# Substitutions in an antibody Fv modelled against a Streptomycetaceae profilin

The target was profilin from Streptomycetaceae: MSWEPSCEGIVQSTPGVDAVFLADLSGSLYGTSDAAHWHPSPQETKEIVQTVRDPEATPRLAVQGENYALTARQDDTVIGKKDDKAIVAVATNKIVIVARVDENAAPQALRKLQTYAAENAS

The starting binder was an antibody Fv: VH: EVQLVQSGAEVKKPGESLKISCKGSGYSSTQGRMGWVRQMPGKGLEWMGIINMDLDRTRYSPSFQGQVTISADKSITTAYLQWSSLKASDTAMYYCARRPRRGINTFDYWGQGTLVTVSS VL: DIVMTQTPLSSPVTLGQPASISCRSSQSLEMDIGETYLSWLQQRPGQPPRLLIYKASNRLSGVPDRFSGSGAGTDFTLKISRVEAEDVGVYYCMQRLQVPRTFGGGTKVEIK

Predicted complex (target, then binder):
Amino acid sequence: MSWEPSCEGIVQSTPGVDAVFLADLSGSLYGTSDAAHWHPSPQETKEIVQTVRDPEATPRLAVQGENYALTARQDDTVIGKKDDKAIVAVATNKIVIVARVDENAAPQALRKLQTYAAENAS
Amino acid sequence: EVQLVQSGAEVKKPGESLKISCKGSGYSSTQGRMGWVRQMPGKGLEWMGIINMDLDRTRYSPSFQGQVTISADKSITTAYLQWSSLKASDTAMYYCARRPRRGINTFDYWGQGTLVTVSS
Amino acid sequence: DIVMTQTPLSSPVTLGQPASISCRSSQSLEMDIGETYLSWLQQRPGQPPRLLIYKASNRLSGVPDRFSGSGAGTDFTLKISRVEAEDVGVYYCMQRLQVPRTFGGGTKVEIK
């Protein structure tokens, strides 16, 4: 089973999102829309999944060695920012969706990803 | 409806062990986390820590790290607070409280409390 | 640790009159994006705490509308528009921005 089409579909359907990867709840990468520029290491994936699923954990949001500073954390959701880009991560009961977005689009992207997550949790 | 039911009051001597419980009902353990709060006689509230039963992860307040053990049995939605060696200063009311996974992002339901009295 | 300071320590109030409780945090309870990490609890005599207000101003379902929360940043207020006998108790603010989670010292509301 390939998860890359699902990642690409989210990018195409979600304004302001330029890349997506998906992970399972244990922190294993399912796939990415941008293997060259949005491909977390195994450790980075586990830390992101932990950060989004456990609001008591020390936040750790890095992809390919680039750190994002936490700016929002609620409802199995985190937003982090670095320069003019943001990371938006949303957990469902089954998967974690992790998007790279333009900083100004992060709130809108969050709402759309939460909608996608609700549809895929059912 | 969500309910949290705690184990009964305890009277103990210093040095004894104790494990108290908090059983949640009316929700799934994957939809909430269980925290513990201490209230010393005549005093305010102190956050002790929280367990995420779904992730099997526990986080403690630094003041309570190493002083107590928080654990759970997710199959019965029950959290535990445990001391290996009680001190007189552990005399207090202990509350459990649920924090839902989504929406209300703070303690929304509280147990009735377990009074622990430790006297020499 | 985030220090939460409540004033007054005690608020004796004539039945039917308003009460106002202040909570100040040692640092902002807001992130750049998102919600305010402040809640208000009520503890009636001999009872466990009960959630009244979450996210600074959201009233929990079932809480009477005479309770309202307001504020931002580091300064927060709980108001009771017309105090009733059942409102006697101690009120706590609580922050959830960082670990450890911390409470204010409490404000006792009583009928004079």

Residues are numbered sequentially along each chain, not by an antibody scheme. Every structure and binding outcome described here was computed, and none was measured.

The site had two parts. On one side, a target helix bearing Gln50 and Arg53 ran into an acidic loop containing Asp54 and Glu56, met mainly by CDR-H2 and CDR-L3. On the other, CDR-L1 lay across the target strands carrying Leu70 to Gln74, Ile79 and Lys81, while CDR-H3 arginines reached the adjoining loop at target Asp75 and Asp76.

## Heavy-chain Arg59→Lys and light-chain Ile33→Leu

Relative to the starting Fv, heavy-chain Arg59→Lys with light-chain Ile33→Leu was predicted to favor complex formation. Heavy-chain Lys59 still rested against target Glu56 but lacked the arginine's hydrogen bond to that residue's backbone. Light-chain Leu33 kept the packing on target Ala72 and Ile79 and also reached Pro107. Elsewhere, heavy-chain Arg102 settled against target Asp76, and light-chain Glu35 gained a hydrogen bond to target Gln74.

Leucine branches farther from the backbone and may have fitted this nonpolar patch better, although neither substitution was tested alone. Both were carried into the working design.

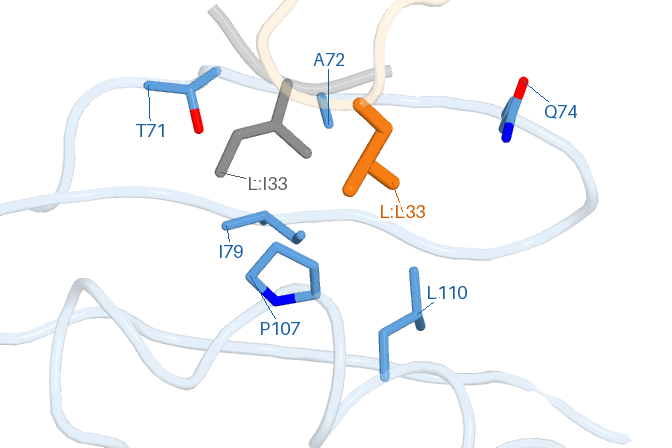
Light-chain Ile33→Leu near target Ala72, Ile79 and Pro107, with the old side chain gray, the new one orange and target residues blue. The close-ups each come from a single predicted structure, whose polar contacts are dashed; the text goes by what most predictions agree on, which may be fewer bonds.

## Heavy-chain Gly103→Glu and light-chain Asp32→Arg

The design with heavy-chain Gly103→Glu and light-chain Asp32→Arg was predicted to bind far less strongly than the working design. It could not be placed reliably on the target, leaving only the old contacts to reason from. The backbone of heavy-chain Gly103 had hydrogen-bonded to target Asp75, while light-chain Asp32 had engaged target Thr71 and formed a salt bridge with Lys81. Each substitution could therefore have brought like charges together. Neither was kept.

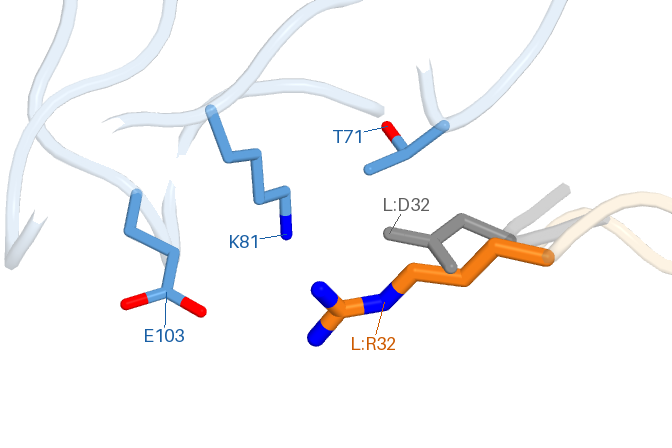
Light-chain Asp32→Arg with target Thr71, Lys81 and Glu103.

## Light-chain Lys55→Leu

Light-chain Lys55→Leu greatly impaired predicted binding and was discarded. The lysine, in CDR-L2, had only grazed target Gln74, yet the leucine design gave no dependable binding orientation. So marginal a contact did not explain so large a loss.

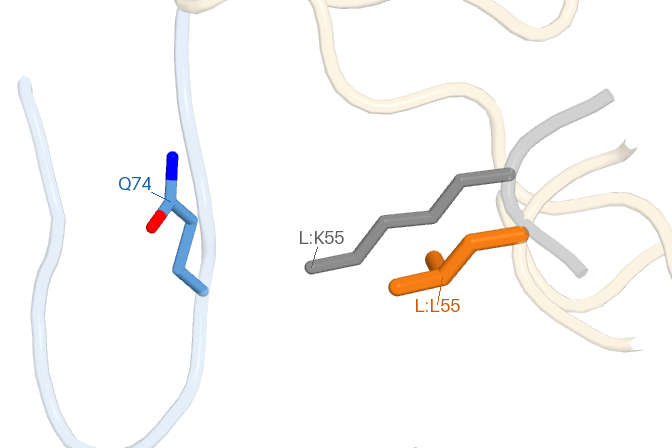
Light-chain Lys55→Leu with target Gln74.

## Heavy-chain Arg57→Asn and Gly103→Leu

Heavy-chain Arg57→Asn and Gly103→Leu were examined together, and computed binding was sharply diminished. Again no trustworthy complex emerged. Heavy-chain Arg57 had packed against and hydrogen-bonded to target Gln50 while pairing with target Asp54, a role that a short, neutral asparagine would struggle to fill. Leucine also added bulk where CDR-H3 met target Asp75. Either change could have been responsible, and both were dropped.

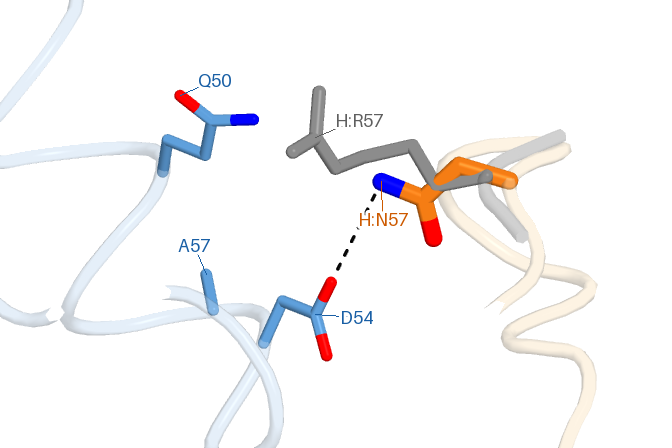
Heavy-chain Arg57→Asn with target Gln50, Asp54 and Ala57.

## Light-chain Tyr37→Phe and Arg101→Tyr

Compared with the working design, light-chain Tyr37→Phe with Arg101→Tyr seemed to favor the modelled complex strongly. Without the hydroxyl, light-chain Phe37 lost the hydrogen bond to the backbone of target Arg73 and merely brushed that residue, while light-chain Met31 packed against it. Light-chain Tyr101 stayed against target Glu56 and exchanged the salt bridge for a hydrogen bond. Heavy-chain Arg102 lost its packing on target Asp76.

Target Glu56 already had a charged partner in heavy-chain Arg99, so a rigid ring bearing a hydrogen-bond donor may have served it better than another flexible cation. The gain belonged to the pair, however, and both substitutions joined the working design.

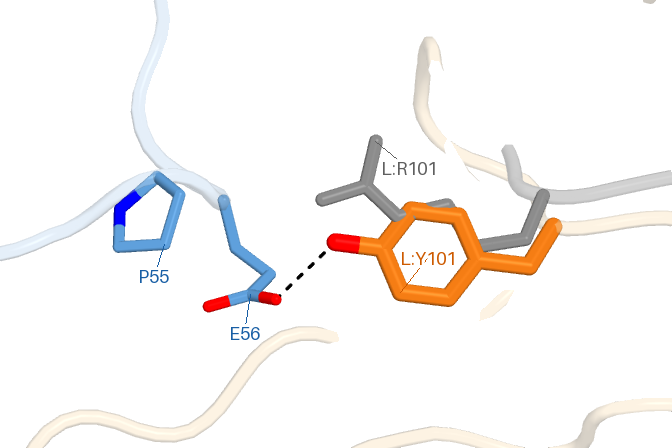
Light-chain Arg101→Tyr with target Pro55 and Glu56.

## Light-chain Arg96→Ala

The light-chain Arg96→Ala design was expected to bind more strongly than the working design. This CDR-L3 arginine had only skimmed target Pro55 and Glu56, and alanine made no persistent contact. Heavy-chain Arg33, however, gave up its hydrogen bond to the backbone of target Arg53, packed on target Pro55 and Glu56, and formed a salt bridge with the latter. Light-chain Glu35 eased away from target Gln74.

Removing a bulky, poorly engaged cation plausibly let a better-placed one reach the acidic loop. The alanine was carried forward.

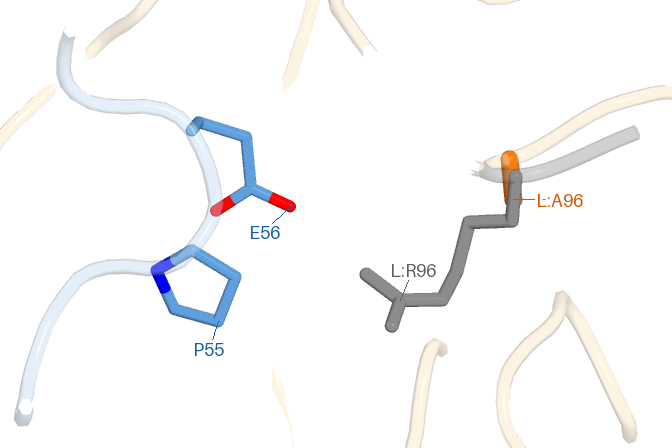
Light-chain Arg96→Ala with target Pro55 and Glu56.

## Heavy-chain Leu55→Gly and light-chain Tyr101→Lys

Heavy-chain Leu55→Gly with light-chain Tyr101→Lys severely impaired modelled binding. Glycine forfeited the leucine's packing on target Arg53 and Asp54. Light-chain Lys101 restored a salt bridge to target Glu56, but heavy-chain Arg33 stopped packing there, and heavy-chain Arg101 came close to the like-charged target Arg53. The added ion pair was evidently no compensation, though the costs of losing the leucine and the ring could not be separated. The working design stood.

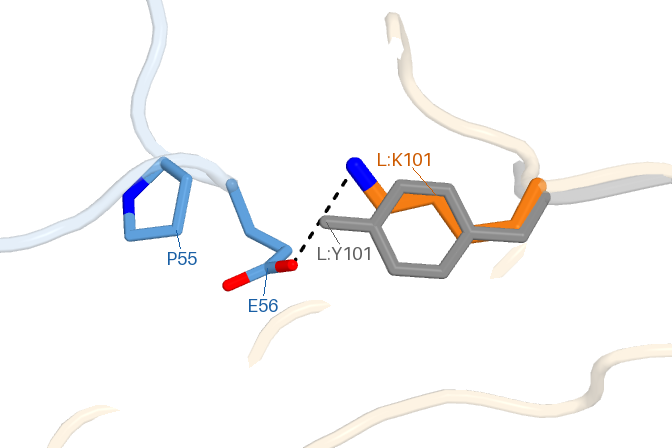
Light-chain Tyr101→Lys with target Pro55 and Glu56.

## Light-chain Asp32→Leu and Glu35→Leu

With light-chain Asp32→Leu and Glu35→Leu, predicted binding was diminished. Light-chain Leu32 kept the backbone hydrogen bond and packing with target Thr71 and reached Ile79, but lost the salt bridge to Lys81. Light-chain Leu35 lay against target Gln74, which the glutamate had scarcely met. The extra nonpolar contact apparently did not repay the lost charge pairing, and the pair was set aside.

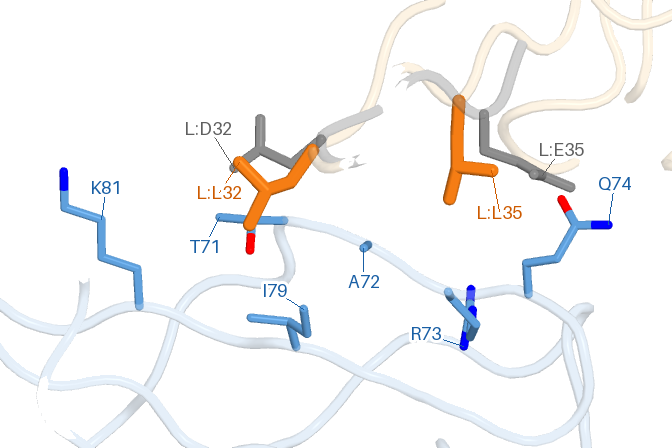
Light-chain Asp32→Leu and Glu35→Leu with target Thr71, Gln74, Ile79 and Lys81.

## Light-chain Asp32→Thr

Relative to the working design, light-chain Asp32→Thr was predicted to disfavor complex formation. Threonine preserved the contacts with target Thr71 and added a hydrogen bond to its backbone, and light-chain Glu35 packed on target Gln74. The salt bridge to target Lys81 was gone, however. As a lone substitution, this gave the clearest sign that the negative charge mattered here. Aspartate was retained.

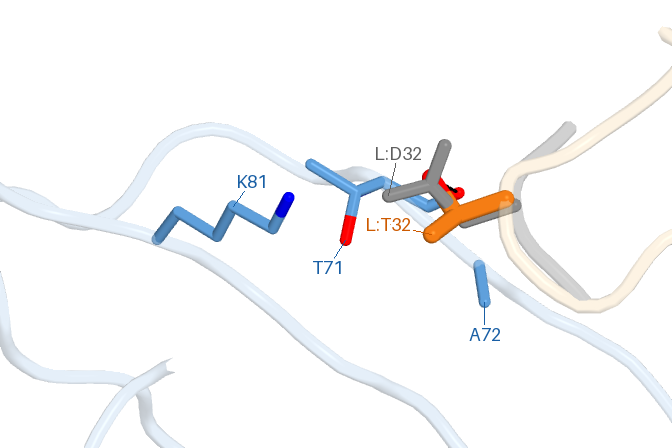
Light-chain Asp32→Thr with target Thr71, Ala72 and Lys81.

## Heavy-chain Gly103→Arg and light-chain Met31→Ser

The design combining heavy-chain Gly103→Arg and light-chain Met31→Ser was computed to bind less strongly than the working design. Heavy-chain Arg103 kept the backbone hydrogen bond to target Asp75 without adding a salt bridge. Light-chain Met31 had stretched along target Leu70 to Arg73, whereas serine packed only on Ala72 and hydrogen-bonded to Gln74. Light-chain Leu33 and Glu35 both met target Gln74, and that glutamate also approached the like-charged target Asp75.

Poorer coverage of the strand was a plausible cause, though the arginine may have contributed. Neither substitution was adopted.

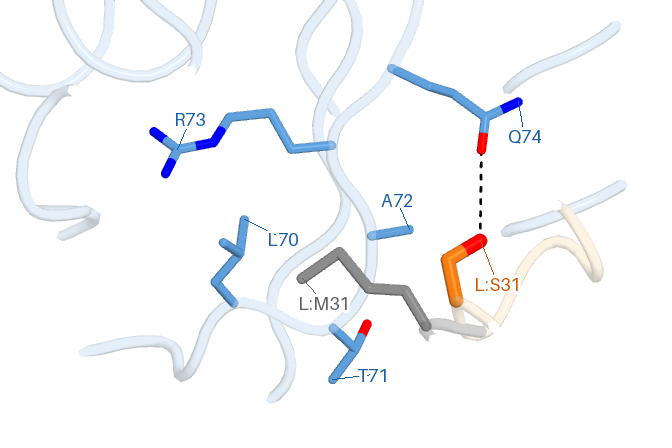
Light-chain Met31→Ser with the target strand from Leu70 to Gln74.

## Heavy-chain Asn52→Asp and Arg57→His

Heavy-chain Asn52→Asp with Arg57→His greatly impaired expected binding. Heavy-chain residue 52 made only glancing contact with target Arg53 in either form. Histidine offered target Asp54 a hydrogen bond in place of the salt bridge and no longer reached Gln50. Heavy-chain Leu55 and Arg33 lost packing on the acidic loop, and heavy-chain Arg101 lost its salt bridge to target Asp76, bonding to the backbone of target Arg53 near that residue's positive charge. The disturbance thus seemed to spread beyond CDR-H2, and the pair was rejected.

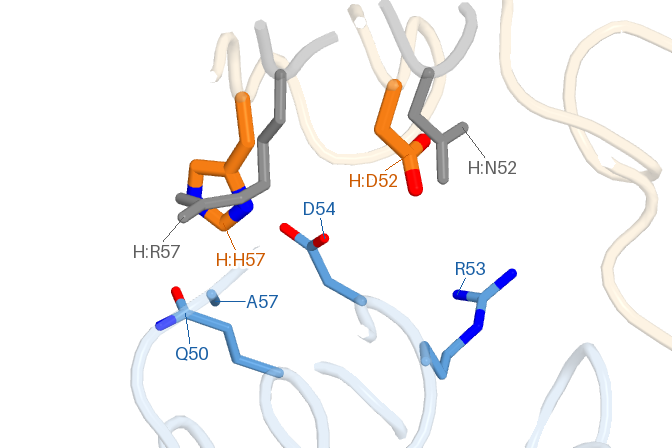
Heavy-chain Arg57→His and Asn52→Asp with target Gln50, Arg53 and Asp54.

## Heavy-chain Ile50→Lys and light-chain Asp32→Ser

When heavy-chain Ile50→Lys and light-chain Asp32→Ser were examined, predicted binding fell steeply. Heavy-chain Lys50 kept the packing on target Glu56 and formed salt bridges with it and target Asp54. Light-chain Ser32 behaved like the earlier threonine, holding target Thr71 but losing Lys81. Beyond that loss, stripping water from a lysine among other binder cations may have cost more than its salt bridges returned. Neither was kept.

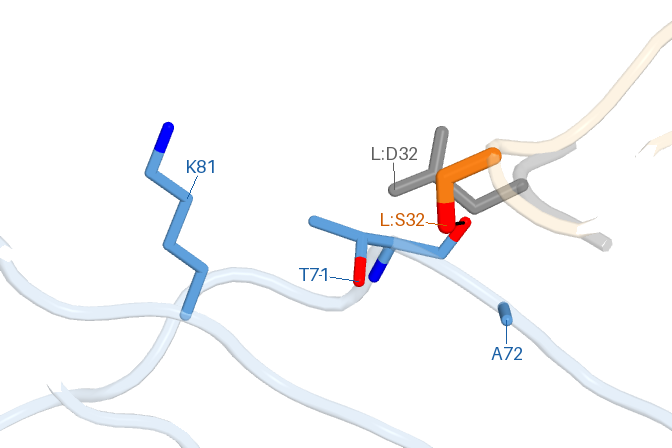
Light-chain Asp32→Ser with target Thr71, Ala72 and Lys81.

## Heavy-chain Asp54→Trp and Leu55→Gln

Against the working design, heavy-chain Asp54→Trp with Leu55→Gln strongly disfavored the computed complex. The aspartate's salt bridge to target Arg53 disappeared, as did the leucine's packing on target Arg53 and Asp54. Both replacements only brushed target Arg53, suggesting that neither aromatic bulk nor a neutral amide could stand in for an acid beside an aliphatic side chain. The working design was unchanged.

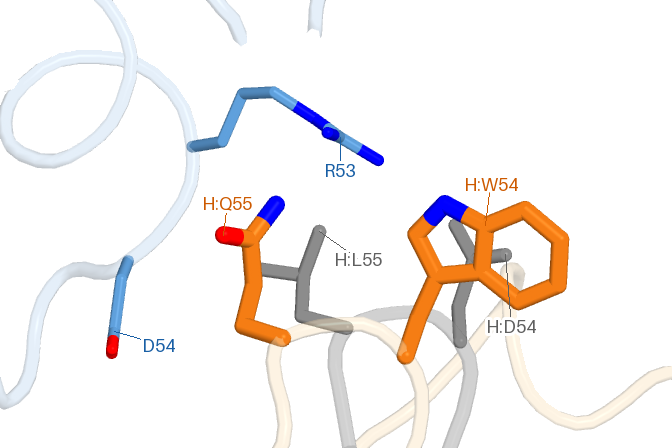
Heavy-chain Leu55→Gln and Asp54→Trp with target Arg53 and Asp54.

## Heavy-chain Asp54→Glu and light-chain Asp32→Glu

The design with heavy-chain Asp54→Glu and light-chain Asp32→Glu was predicted to bind about as strongly as the working design. The glutamates preserved the salt bridges to target Arg53 and Lys81, respectively. Light-chain Glu35 gained packing on target Gln74, while light-chain Leu33 lost it on target Pro107. Charge appeared to matter more than length at these positions, and with no clear gain the aspartates stayed.

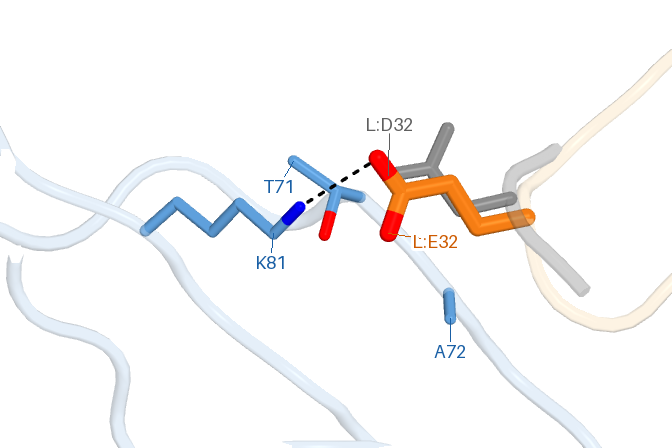
Light-chain Asp32→Glu with target Thr71, Ala72 and Lys81.

## The resulting Fv and the target's preferences

The best design overall carried heavy-chain Arg59→Lys and light-chain Ile33→Leu, Tyr37→Phe, Arg96→Ala and Arg101→Tyr. Its interface was modelled with confidence, and it was predicted to bind far better than the starting Fv.

Its sequence was: VH: EVQLVQSGAEVKKPGESLKISCKGSGYSSTQGRMGWVRQMPGKGLEWMGIINMDLDRTKYSPSFQGQVTISADKSITTAYLQWSSLKASDTAMYYCARRPRRGINTFDYWGQGTLVTVSS VL: DIVMTQTPLSSPVTLGQPASISCRSSQSLEMDLGETFLSWLQQRPGQPPRLLIYKASNRLSGVPDRFSGSGAGTDFTLKISRVEAEDVGVYYCMQALQVPYTFGGGTKVEIK

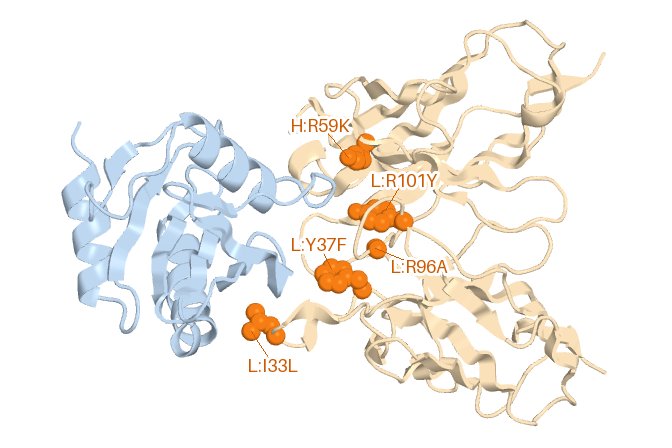
The whole final complex, with profilin pale blue, the Fv pale orange and the side chains that differ from the start as orange spheres.

Around target Glu56, the predictions favored salt bridges from heavy-chain Arg33 and Arg99, uncharged packing from heavy-chain Ile50 and light-chain Val99 and Tyr101, and a small residue at light-chain 96. Near the target helix, they favored an acid at heavy-chain 54, an aliphatic side chain at 55 and a long cation at 57. Along the strands, they favored nonpolar light-chain Met31 and Leu33 flanking an acid that paired with target Lys81. Heavy-chain Arg101 and Arg102, never varied, paired with target Asp76.

The predictions argued against removing those acids, adding lysine at heavy-chain 50 or light-chain 101, replacing heavy-chain Gly103, or putting leucine at light-chain 55. Most of these preferences came from paired substitutions and remained inferences, since only light-chain positions 32, 55 and 96 were changed alone.